User: The target is large ribosomal subunit protein bL9 from Pseudomonadota.

Target sequence: MEHIKVILLQRVSKLGYIGDIVNVKPGYARNYLLPKKIALRATKENLKYFEDQKEQIQQANEAAKAEAQKVADKMGQLTITLVRQASEKGQLYGSVTSRDISAAIKELGYKVNAGQVDLSAPIKTVGVYEISVNLHPEISVMVKLSVAKSEEEAKQQMTTETEDTEKSENA

Starting minibinder: DEEEREERFLIRMVIMIEKMRQETDKERKREIYEKAKKELSKVKLSEGYSSFREKYARALDEIAASQ

The two are predicted to dock like this:
């Protein structure tokens, strides 16, 4: 069985995807894949470097997870406020989306994209919500969101909830 | 040598591109994208390798757009 091992530098139809390590006939490699820089030889040195780079990138992911956990610990104490126009009954004229929530979090100094905000449906009423924010595939945090008609109303909403808790404890 | 440095860079880029493609979390996908684009913009590529800058930039953009 006469084959040589190569690392694909791009997708090759019916052979594999970018980054795949595949066995090919020597003529195909020598006359097409290697000269056109479609693939590299999977020499011992190249394979060692390939595996070292995979490990380095894996370790960077573990560092990112640890950093995400530190951010999650701090964000779990946050309450964010969004001021929106609403009817007397508290119905928003529009809605609050993941984009709006992520923007508010960014203003507080945290790098969070809309896709990280777990919101199944847009928020359409004023109130206090708990929103899950994904900081890393394995790390998420719950953040309190106050949607109100004004900053004063948002503060009042949070104060009312705090008082209810304290009354319960004292009773 | 220079060719070895460039080949190693290409190996690193293919690993990052494949990691990005396999990533299911949009935020992690974006982080890989930004890091790969930054490294790609900074690298010195000789004439024989210069086409890879645009090729890999396009591959990264296509993965980012596919969501």
């Amino acid at each position: 069985m006469e084959h040589i091992k190569v690392i694909l530098l791009q997708r090759v139809s019916k052979l594999g995807y970018i980054g795949d390590i595949v066995n090919v006939k020597p003529g195909y490699a020598r006359n097409y894949l290697l000269p056109k820089k479609i693939a590299l030889r999977a020499t011992k040195e190249n394979l060692k470097y390939f595996e070292d780079q995979k490990e380095q990138i894996q370790q960077a992911n573990e560092a990112a997870k640890a950093e995400a956990q530190k951010v999650a610990d701090k964000m779990g104490q946050l309450t964010i406020t969004l001021v929106r126009q609403a009817s007397e009954k508290g119905q928003l004229y529009g809605s609050v989306t993941s984009r709006d929530i992520s923007a508010a979090i960014k203003e507080l100094g945290y790098k969070v994209n809309a896709g990280q905000v777990d919101l199944s449906a847009p928020i359409k009423t004023v109130g206090v919500y708990e929103i899950s924010v994904n900081l890393h595939p394995e790390i998420s945090v719950m953040v309190k969101l106050s949607v109100a008609k004004s900053e004063e109303e948002a503060k009042q909403q949070m104060t009312t909830e705090t008082e209810d808790t304290e009354k319960s404890e004292n009773a | 040598d220079e060719e070895e440095r460039e080949e190693r860079f290409l190996i690193r880029m293919v690993i990052m591109i494949e990691k990005m493609r396999q990533e299911t979390d949009k935020e992690r996908k974006r982080e890989i994208y930004e890091k790969a684009k930054k490294e790609l913009s900074k690298v010195k590529l000789s004439e024989g390798y210069s086409s890879f800058r645009e090729k890999y930039a396009r591959a990264l953009d296509e993965i980012a757009a596919s969501q």

All structures and binding effects here come from computation rather than measurement.

The first candidate is A59M, in the binder's third helix, where Ala59 has no steady contact with the target. Is it predicted to be a poorer binder than the starting design?

Advisor: No, it is predicted to be a better one, and A59M is kept. Met59 packs against the target's Gln10 and Ile18, although binder Tyr56 stops packing against target Leu9. The longer, hydrophobic side chain probably covers surface that alanine cannot reach.

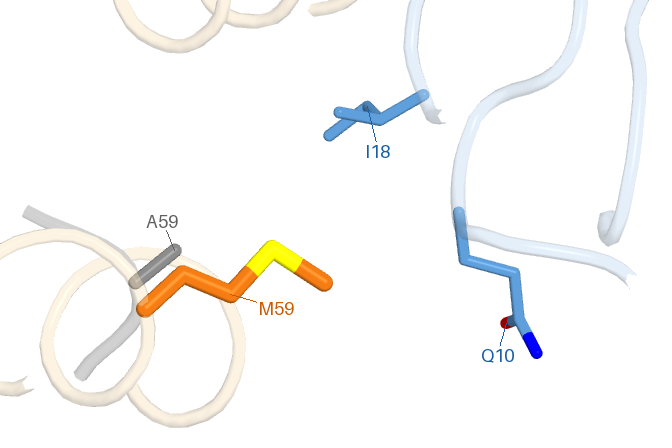
A59M beside target Gln10 and Ile18, with the old side chain gray, the new one orange and target residues blue. The close-ups each come from a single predicted structure, whose polar contacts are dashed; the discussion ignores those that don't recur across predictions.

User: In the first helix, binder Lys19 rests against target Ile57. Which way does predicted affinity move with K19Q?

Advisor: It stays about where it is, so the change is not kept. Gln19 also rests against Ile57, which suggests that this contact needs the side chain's carbon stem more than its charge.

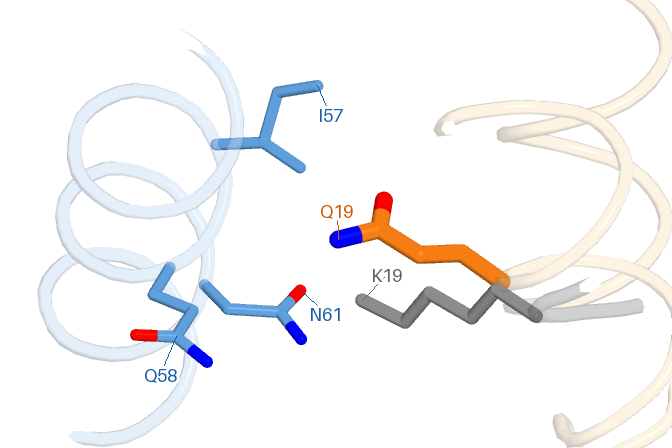
K19Q with target Ile57, Gln58 and Asn61.

User: Binder Glu18 grazes target Ile18, and the binder's loop residue Asp25 lies against target Pro137. Do E18L and D25G leave affinity intact?

Advisor: Yes, predicted affinity is intact, and the best design so far stays as it is. Leu18 reaches target Phe50, while Gly25 makes no steady contact. Binder Val14, Gln22 and Thr24 gain contacts with target Phe50, Ile57 and Pro137, respectively, but contacts with target Tyr49 and Gly19 and a hydrogen bond to Gln53 are lost. The gains and losses may cancel.

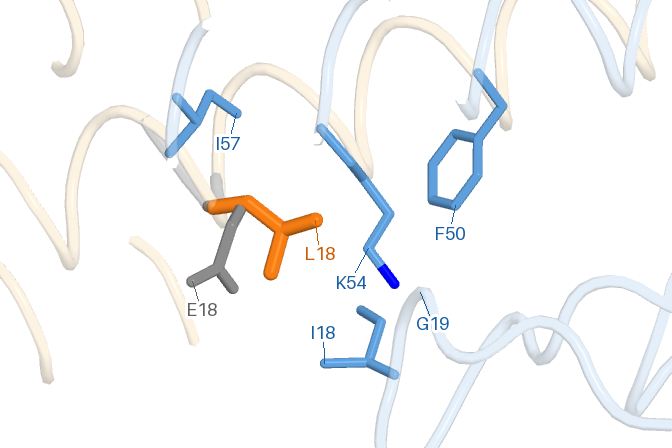
E18L with target Ile18, Gly19, Phe50, Lys54 and Ile57, the old binder overlaid on the new pose.

User: Binder Ile15 sits against target Phe50, Gln53, Lys54 and Ile57. Binder Tyr56 touches target Ile18 and hydrogen-bonds to the backbone of Leu9. Is I15W with Y56L worth pursuing for binding?

Advisor: No, it is predicted to bind far worse and is dropped. No reliable bound structure emerges. Tryptophan may be too bulky for its site, and leucine lacks tyrosine's hydrogen-bonding hydroxyl, so either change could be responsible.

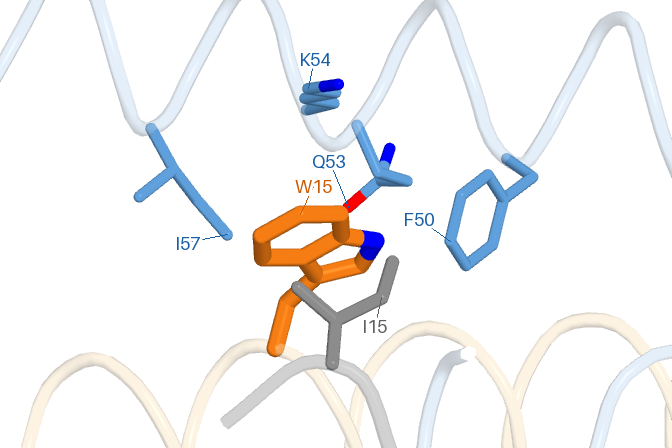
I15W with target Phe50, Gln53, Lys54 and Ile57.

User: I15T replaces that same isoleucine, and E54S replaces binder Glu54, which has no steady target contact. Is binding gained or reduced?

Advisor: Neither; modelled binding is about the same, and the pair is not kept. Thr15 touches target Gln53, Lys54 and Ile57 but not Phe50, Ser54 stays off the interface, and binder Val14 loses target Gly19. Position 15 seems to tolerate a smaller, more polar residue.

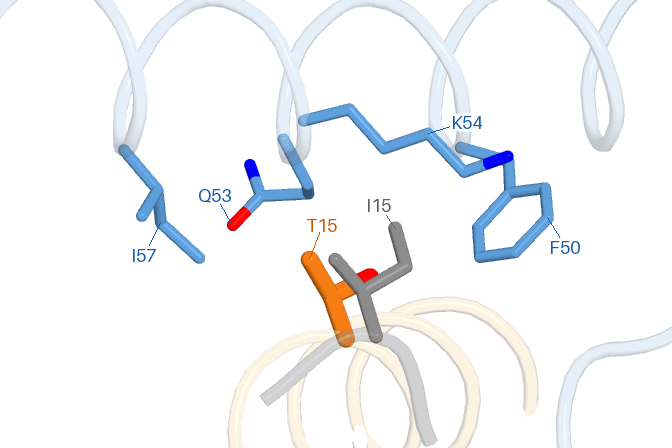
I15T with target Phe50, Gln53, Lys54 and Ile57.

User: Next is I15L, at the same site, with F52R. Binder Phe52, in the third helix, lies against target Leu9 and Lys37. Is this a poorer binder than the best design so far?

Advisor: No, it is predicted to bind better, and both changes join A59M. Leu15 touches target Phe50, Gln53 and Lys54. Arg52 hydrogen-bonds to target Gln10 and the backbones of Leu9 and Lys37. Binder Glu7 also gains a hydrogen bond to target Asn46, and binder Tyr49 reaches target Leu9. Arginine's long, hydrogen-donating side chain plausibly suits the exposed backbone of these loops, but neither change can take the credit alone.

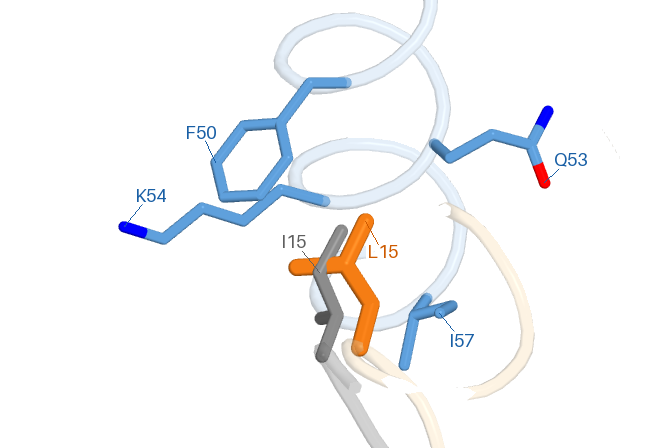
I15L with target Phe50, Gln53, Lys54 and Ile57.

User: Binder Arg28, in the second helix, brushes target Asn61, and binder Lys55 hydrogen-bonds to target Gln10. Which way does affinity move with R28K and K55Y?

Advisor: Downward, in the prediction, so neither is kept. Lys28 only skims target His136. Tyr55 leans on target Gln10 and bonds to the backbone of Arg11. Binder Arg12 gains contact with target Tyr49, while binder Arg52 loses its bond to target Leu9. The tyrosine's contacts may be a poor trade for lysine's bond to Gln10, though the two changes are not separated.

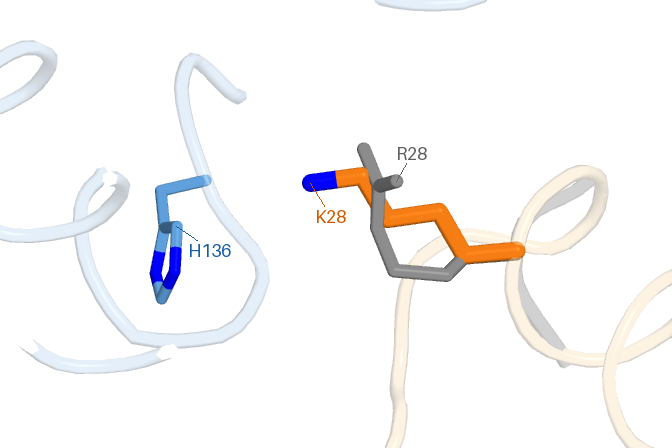
R28K with target His136, the old binder overlaid on the new pose.

User: Binder Leu15 meets target Phe50, Gln53 and Lys54, while binder Glu18 just reaches target Ile18. Do L15Y and E18D leave affinity intact?

Advisor: No, computed affinity drops sharply, and the pair is discarded. Tyr15 keeps those neighbors and adds target Ile57, Asp18 still grazes Ile18, and binder Arg52 loses its bond to target Leu9. These contacts do not explain so large a fall. A crowded aromatic ring or aspartate's poor fit in helices might contribute.

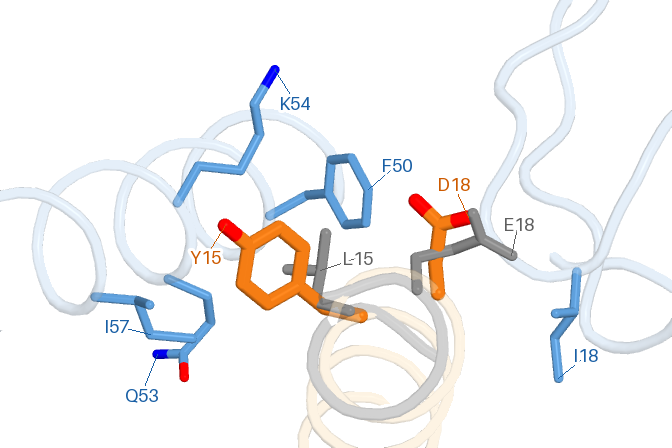
L15Y and E18D with target Ile18, Phe50, Gln53, Lys54 and Ile57.

User: Binder Leu10, in the first helix, nestles against target Leu9 and Leu40. Is L10M worth pursuing?

Advisor: Not for binding, which is predicted to be essentially unchanged, so leucine stays. Met10 touches only target Leu9, and binder Tyr49 loses its contact with that residue. A flexible hydrophobic side chain of similar size appears to be an adequate substitute.

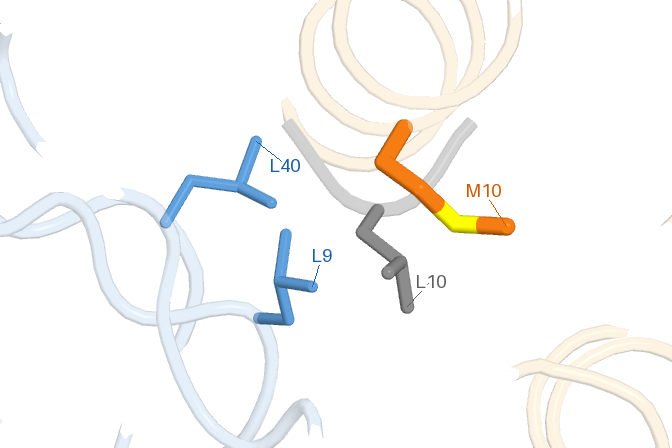
L10M with target Leu9 and Leu40.

User: Binder Arg8 lies along target Tyr49, and binder Lys19 along target Ile57. Is binding gained or reduced with R8Q and K19Q?

Advisor: Gained, according to the prediction, and both are carried forward. Each glutamine keeps its predecessor's contact. Binder Arg12 now packs against target Tyr49, while binder Arg52 loses its bond to target Leu9. K19Q alone makes little difference in an earlier design, which points tentatively to R8Q. Less positive charge may suit this lysine-rich target, but the contacts offer no clear explanation.

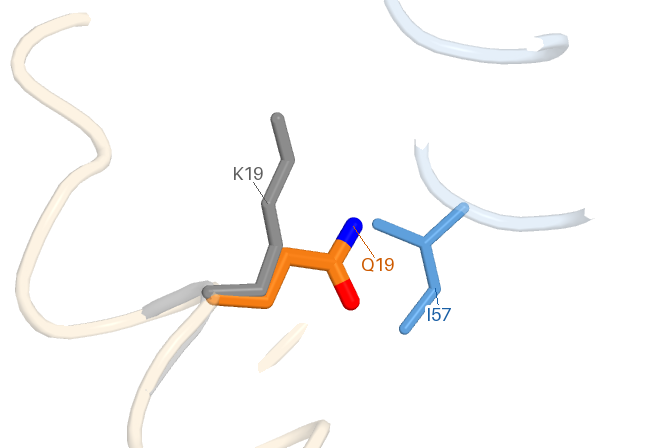
K19Q with target Ile57, the old binder overlaid on the new pose.

User: Binder Arg52 now hydrogen-bonds to the backbone of target Lys37, and binder Lys55 to target Gln10. Is R52N with K55P a poorer binder than the best design so far?

Advisor: Yes, it is expected to be poorer and is set aside. Asn52 bonds to target Gln10 and the Lys37 backbone, but Pro55 has no steady contact. Binder Leu10, Ile11 and Val14 lose target Leu40, Ile7 and Gly19, respectively. Proline may distort the third helix and shift the binder, although R52N could also matter.

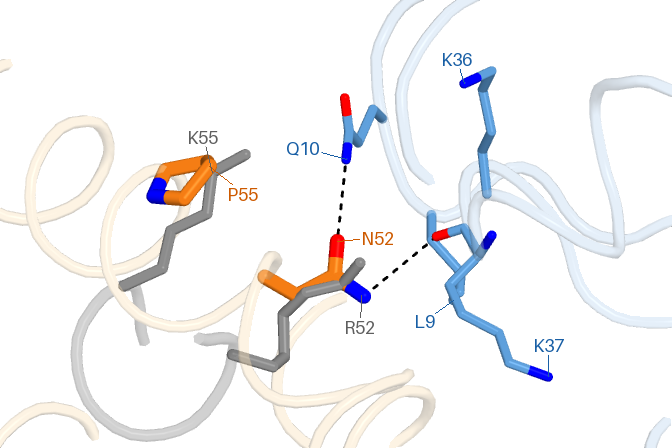
R52N and K55P with target Leu9, Gln10, Lys36 and Lys37.

User: Binder Val14 fits against target Leu9, Ile18 and Gly19, and binder Glu18 lightly touches Ile18. Which way does affinity move with V14T and E18N?

Advisor: Steeply downward in the prediction, with no dependable bound arrangement, so neither is kept. Threonine is shaped like valine but would bring a hydroxyl into a hydrophobic patch, and asparagine may weaken the helix. Their effects cannot be told apart here.

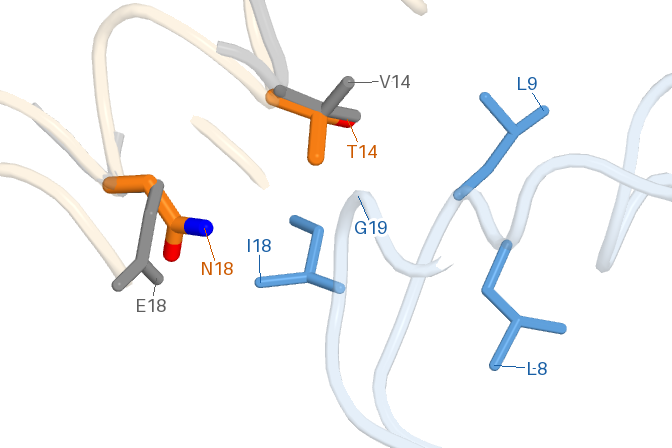
V14T and E18N with target Leu8, Leu9, Ile18 and Gly19, the candidate overlaid on the earlier pose.

User: Binder Glu27 forms a salt bridge with target Lys111, and binder Tyr56 still engages target Ile18 and the Leu9 backbone. Do E27S and Y56R leave affinity intact?

Advisor: No, predicted affinity falls a long way, and the candidate is dropped. Its placement is too uncertain to assign contacts. Serine cannot form the salt bridge, and arginine puts a charge where an aromatic ring meets Ile18; either could plausibly be costly.

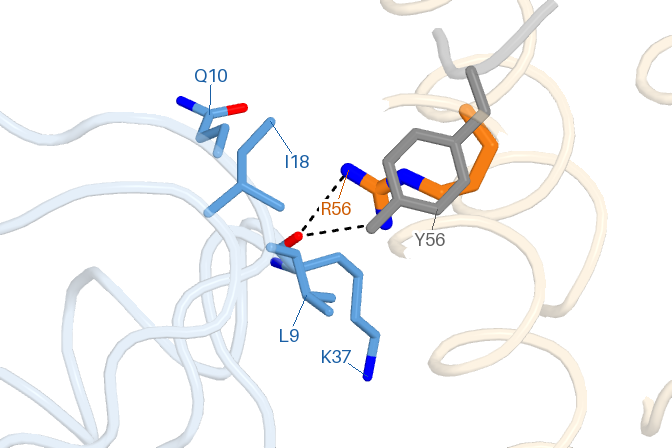
Y56R with target Leu9, Gln10, Ile18 and Lys37.

User: Binder Leu15 currently touches target Phe50 and Gln53, while binder Lys26 has no steady partner on the target. Is L15F with K26N worth pursuing?

Advisor: No, it is modelled to bind worse and is not kept. Phe15 adds target Lys54 and Ile57, and Asn26 stays off the interface. Binder Arg52 gains a bond to target Gln10, but binder Ile11 loses target Ile7. Every candidate with an aromatic residue at position 15 fares worse, which suggests that bulk there unseats the helix, although each carries a second change.

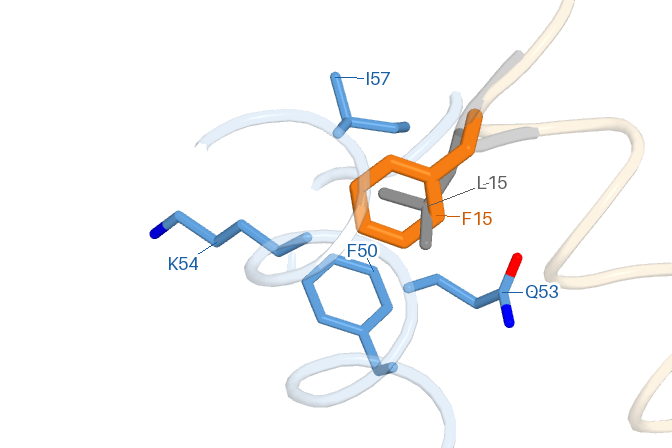
L15F with target Phe50, Gln53, Lys54 and Ile57.

User: Binder Ile11 is surrounded by target Ile7, Leu40, Asn46, Tyr49 and Phe50, and binder Glu27 pairs with target Lys111. Is binding gained or reduced with I11N and E27D?

Advisor: Predicted binding is greatly reduced, no trustworthy complex emerges, and both changes are left out. A polar asparagine probably suits this largely hydrophobic pocket badly, though the shorter Asp27 might also strain the salt bridge.

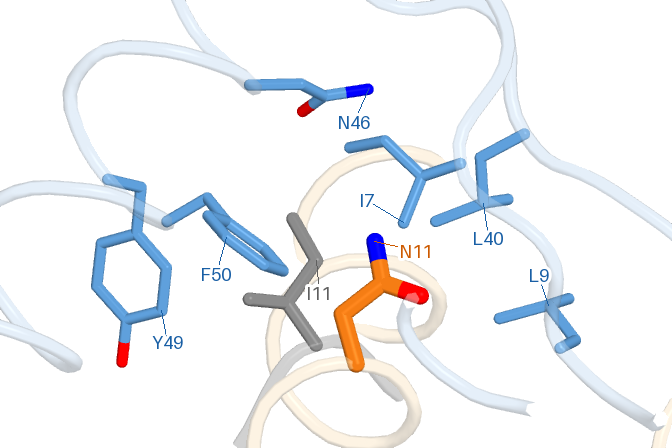
I11N with target Ile7, Leu9, Leu40, Asn46, Tyr49 and Phe50, the candidate overlaid on the earlier pose.

User: L10Y replaces the binder leucine that touches target Leu9 and Leu40. Is it a poorer binder than the best design so far?

Advisor: Yes, it is predicted to be poorer, so Leu10 stays. Tyr10 touches only target Leu9. Binder Val14 and Tyr49 lose target Gly19 and Leu9, respectively, while binder Leu15 gains target Lys54 and binder Arg52 bonds to target Gln10. Methionine also gives up Leu40 without a penalty, so tyrosine's rigid bulk or its hydroxyl is the likelier cause.

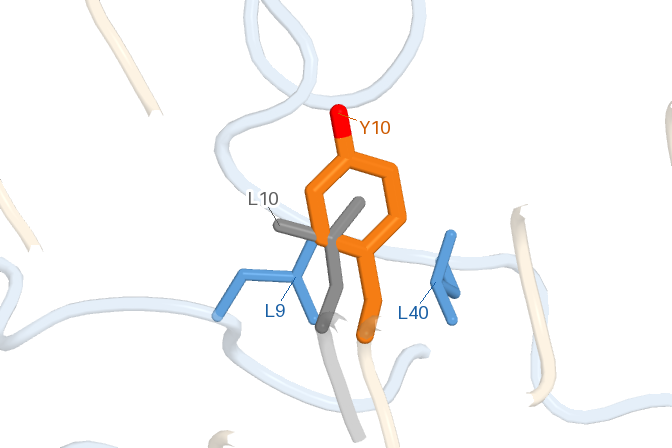
L10Y with target Leu9 and Leu40.

User: Binder Glu18 skims target Ile18, and binder Gln19 rests on target Ile57. Which way does affinity move with E18D and Q19F?

Advisor: Far downward, as computed, and the pair is dropped. The bound structure is too uncertain to read. Both candidates containing Asp18 fare much worse, consistent with a weakened first helix, but the bulky Phe19 cannot be ruled out.

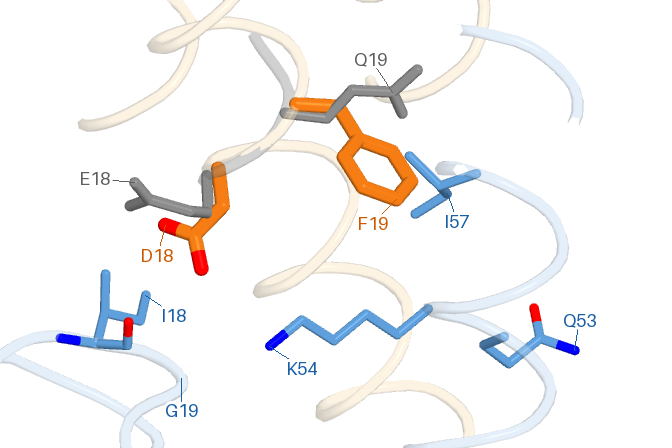
Q19F and E18D with target Ile18, Gly19, Gln53, Lys54 and Ile57, the candidate overlaid on the earlier pose.

User: Which design is best overall, and what does this target want from a binder?

Advisor: The best carries R8Q, I15L, K19Q, F52R and A59M, and is predicted to bind far better than the start, with a confidently modelled interface.

Final sequence: DEEEREEQFLIRMVLMIEQMRQETDKERKREIYEKAKKELSKVKLSEGYSSRREKYARMLDEIAASQ

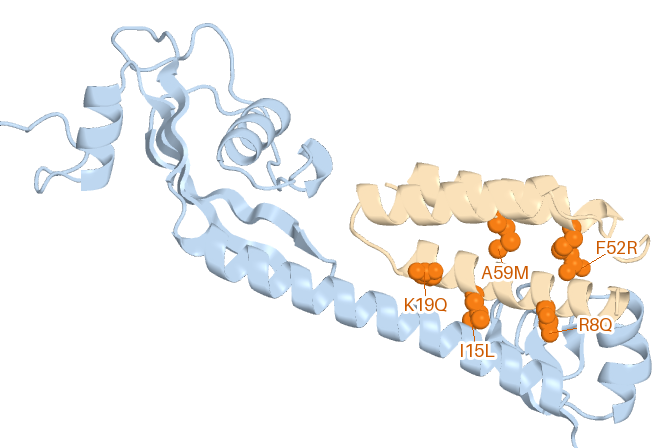
The final complex, with the target pale blue, the binder pale orange and side chains that differ from the start as orange spheres.

The predictions favor an aliphatic face on the binder's first helix. Leu10 and Val14 cover the target's Leu9, Ile18 and Leu40, Ile11 fills the pocket beside target Tyr49 and Phe50, and Leu15 meets target Phe50 and Gln53. Methionine is tolerated at position 10, and isoleucine or threonine at 15. Neutral glutamines suit the flanking positions 8 and 19, and Glu27 supplies a negative partner for target Lys111.

On the third helix, they favor Met59 and Tyr56 against target Ile18, with hydrogen-bond donors at 52, 55 and 56 reaching the target's Lys37 backbone, Gln10 and Leu9 backbone, respectively.

They disfavor tyrosine at binder position 10. With less certainty, because the changes come in pairs, they also argue against aromatic residues at 15, polar residues at 11 or 14, aspartate or asparagine at 18, and replacing Glu27, Lys55 or Tyr56.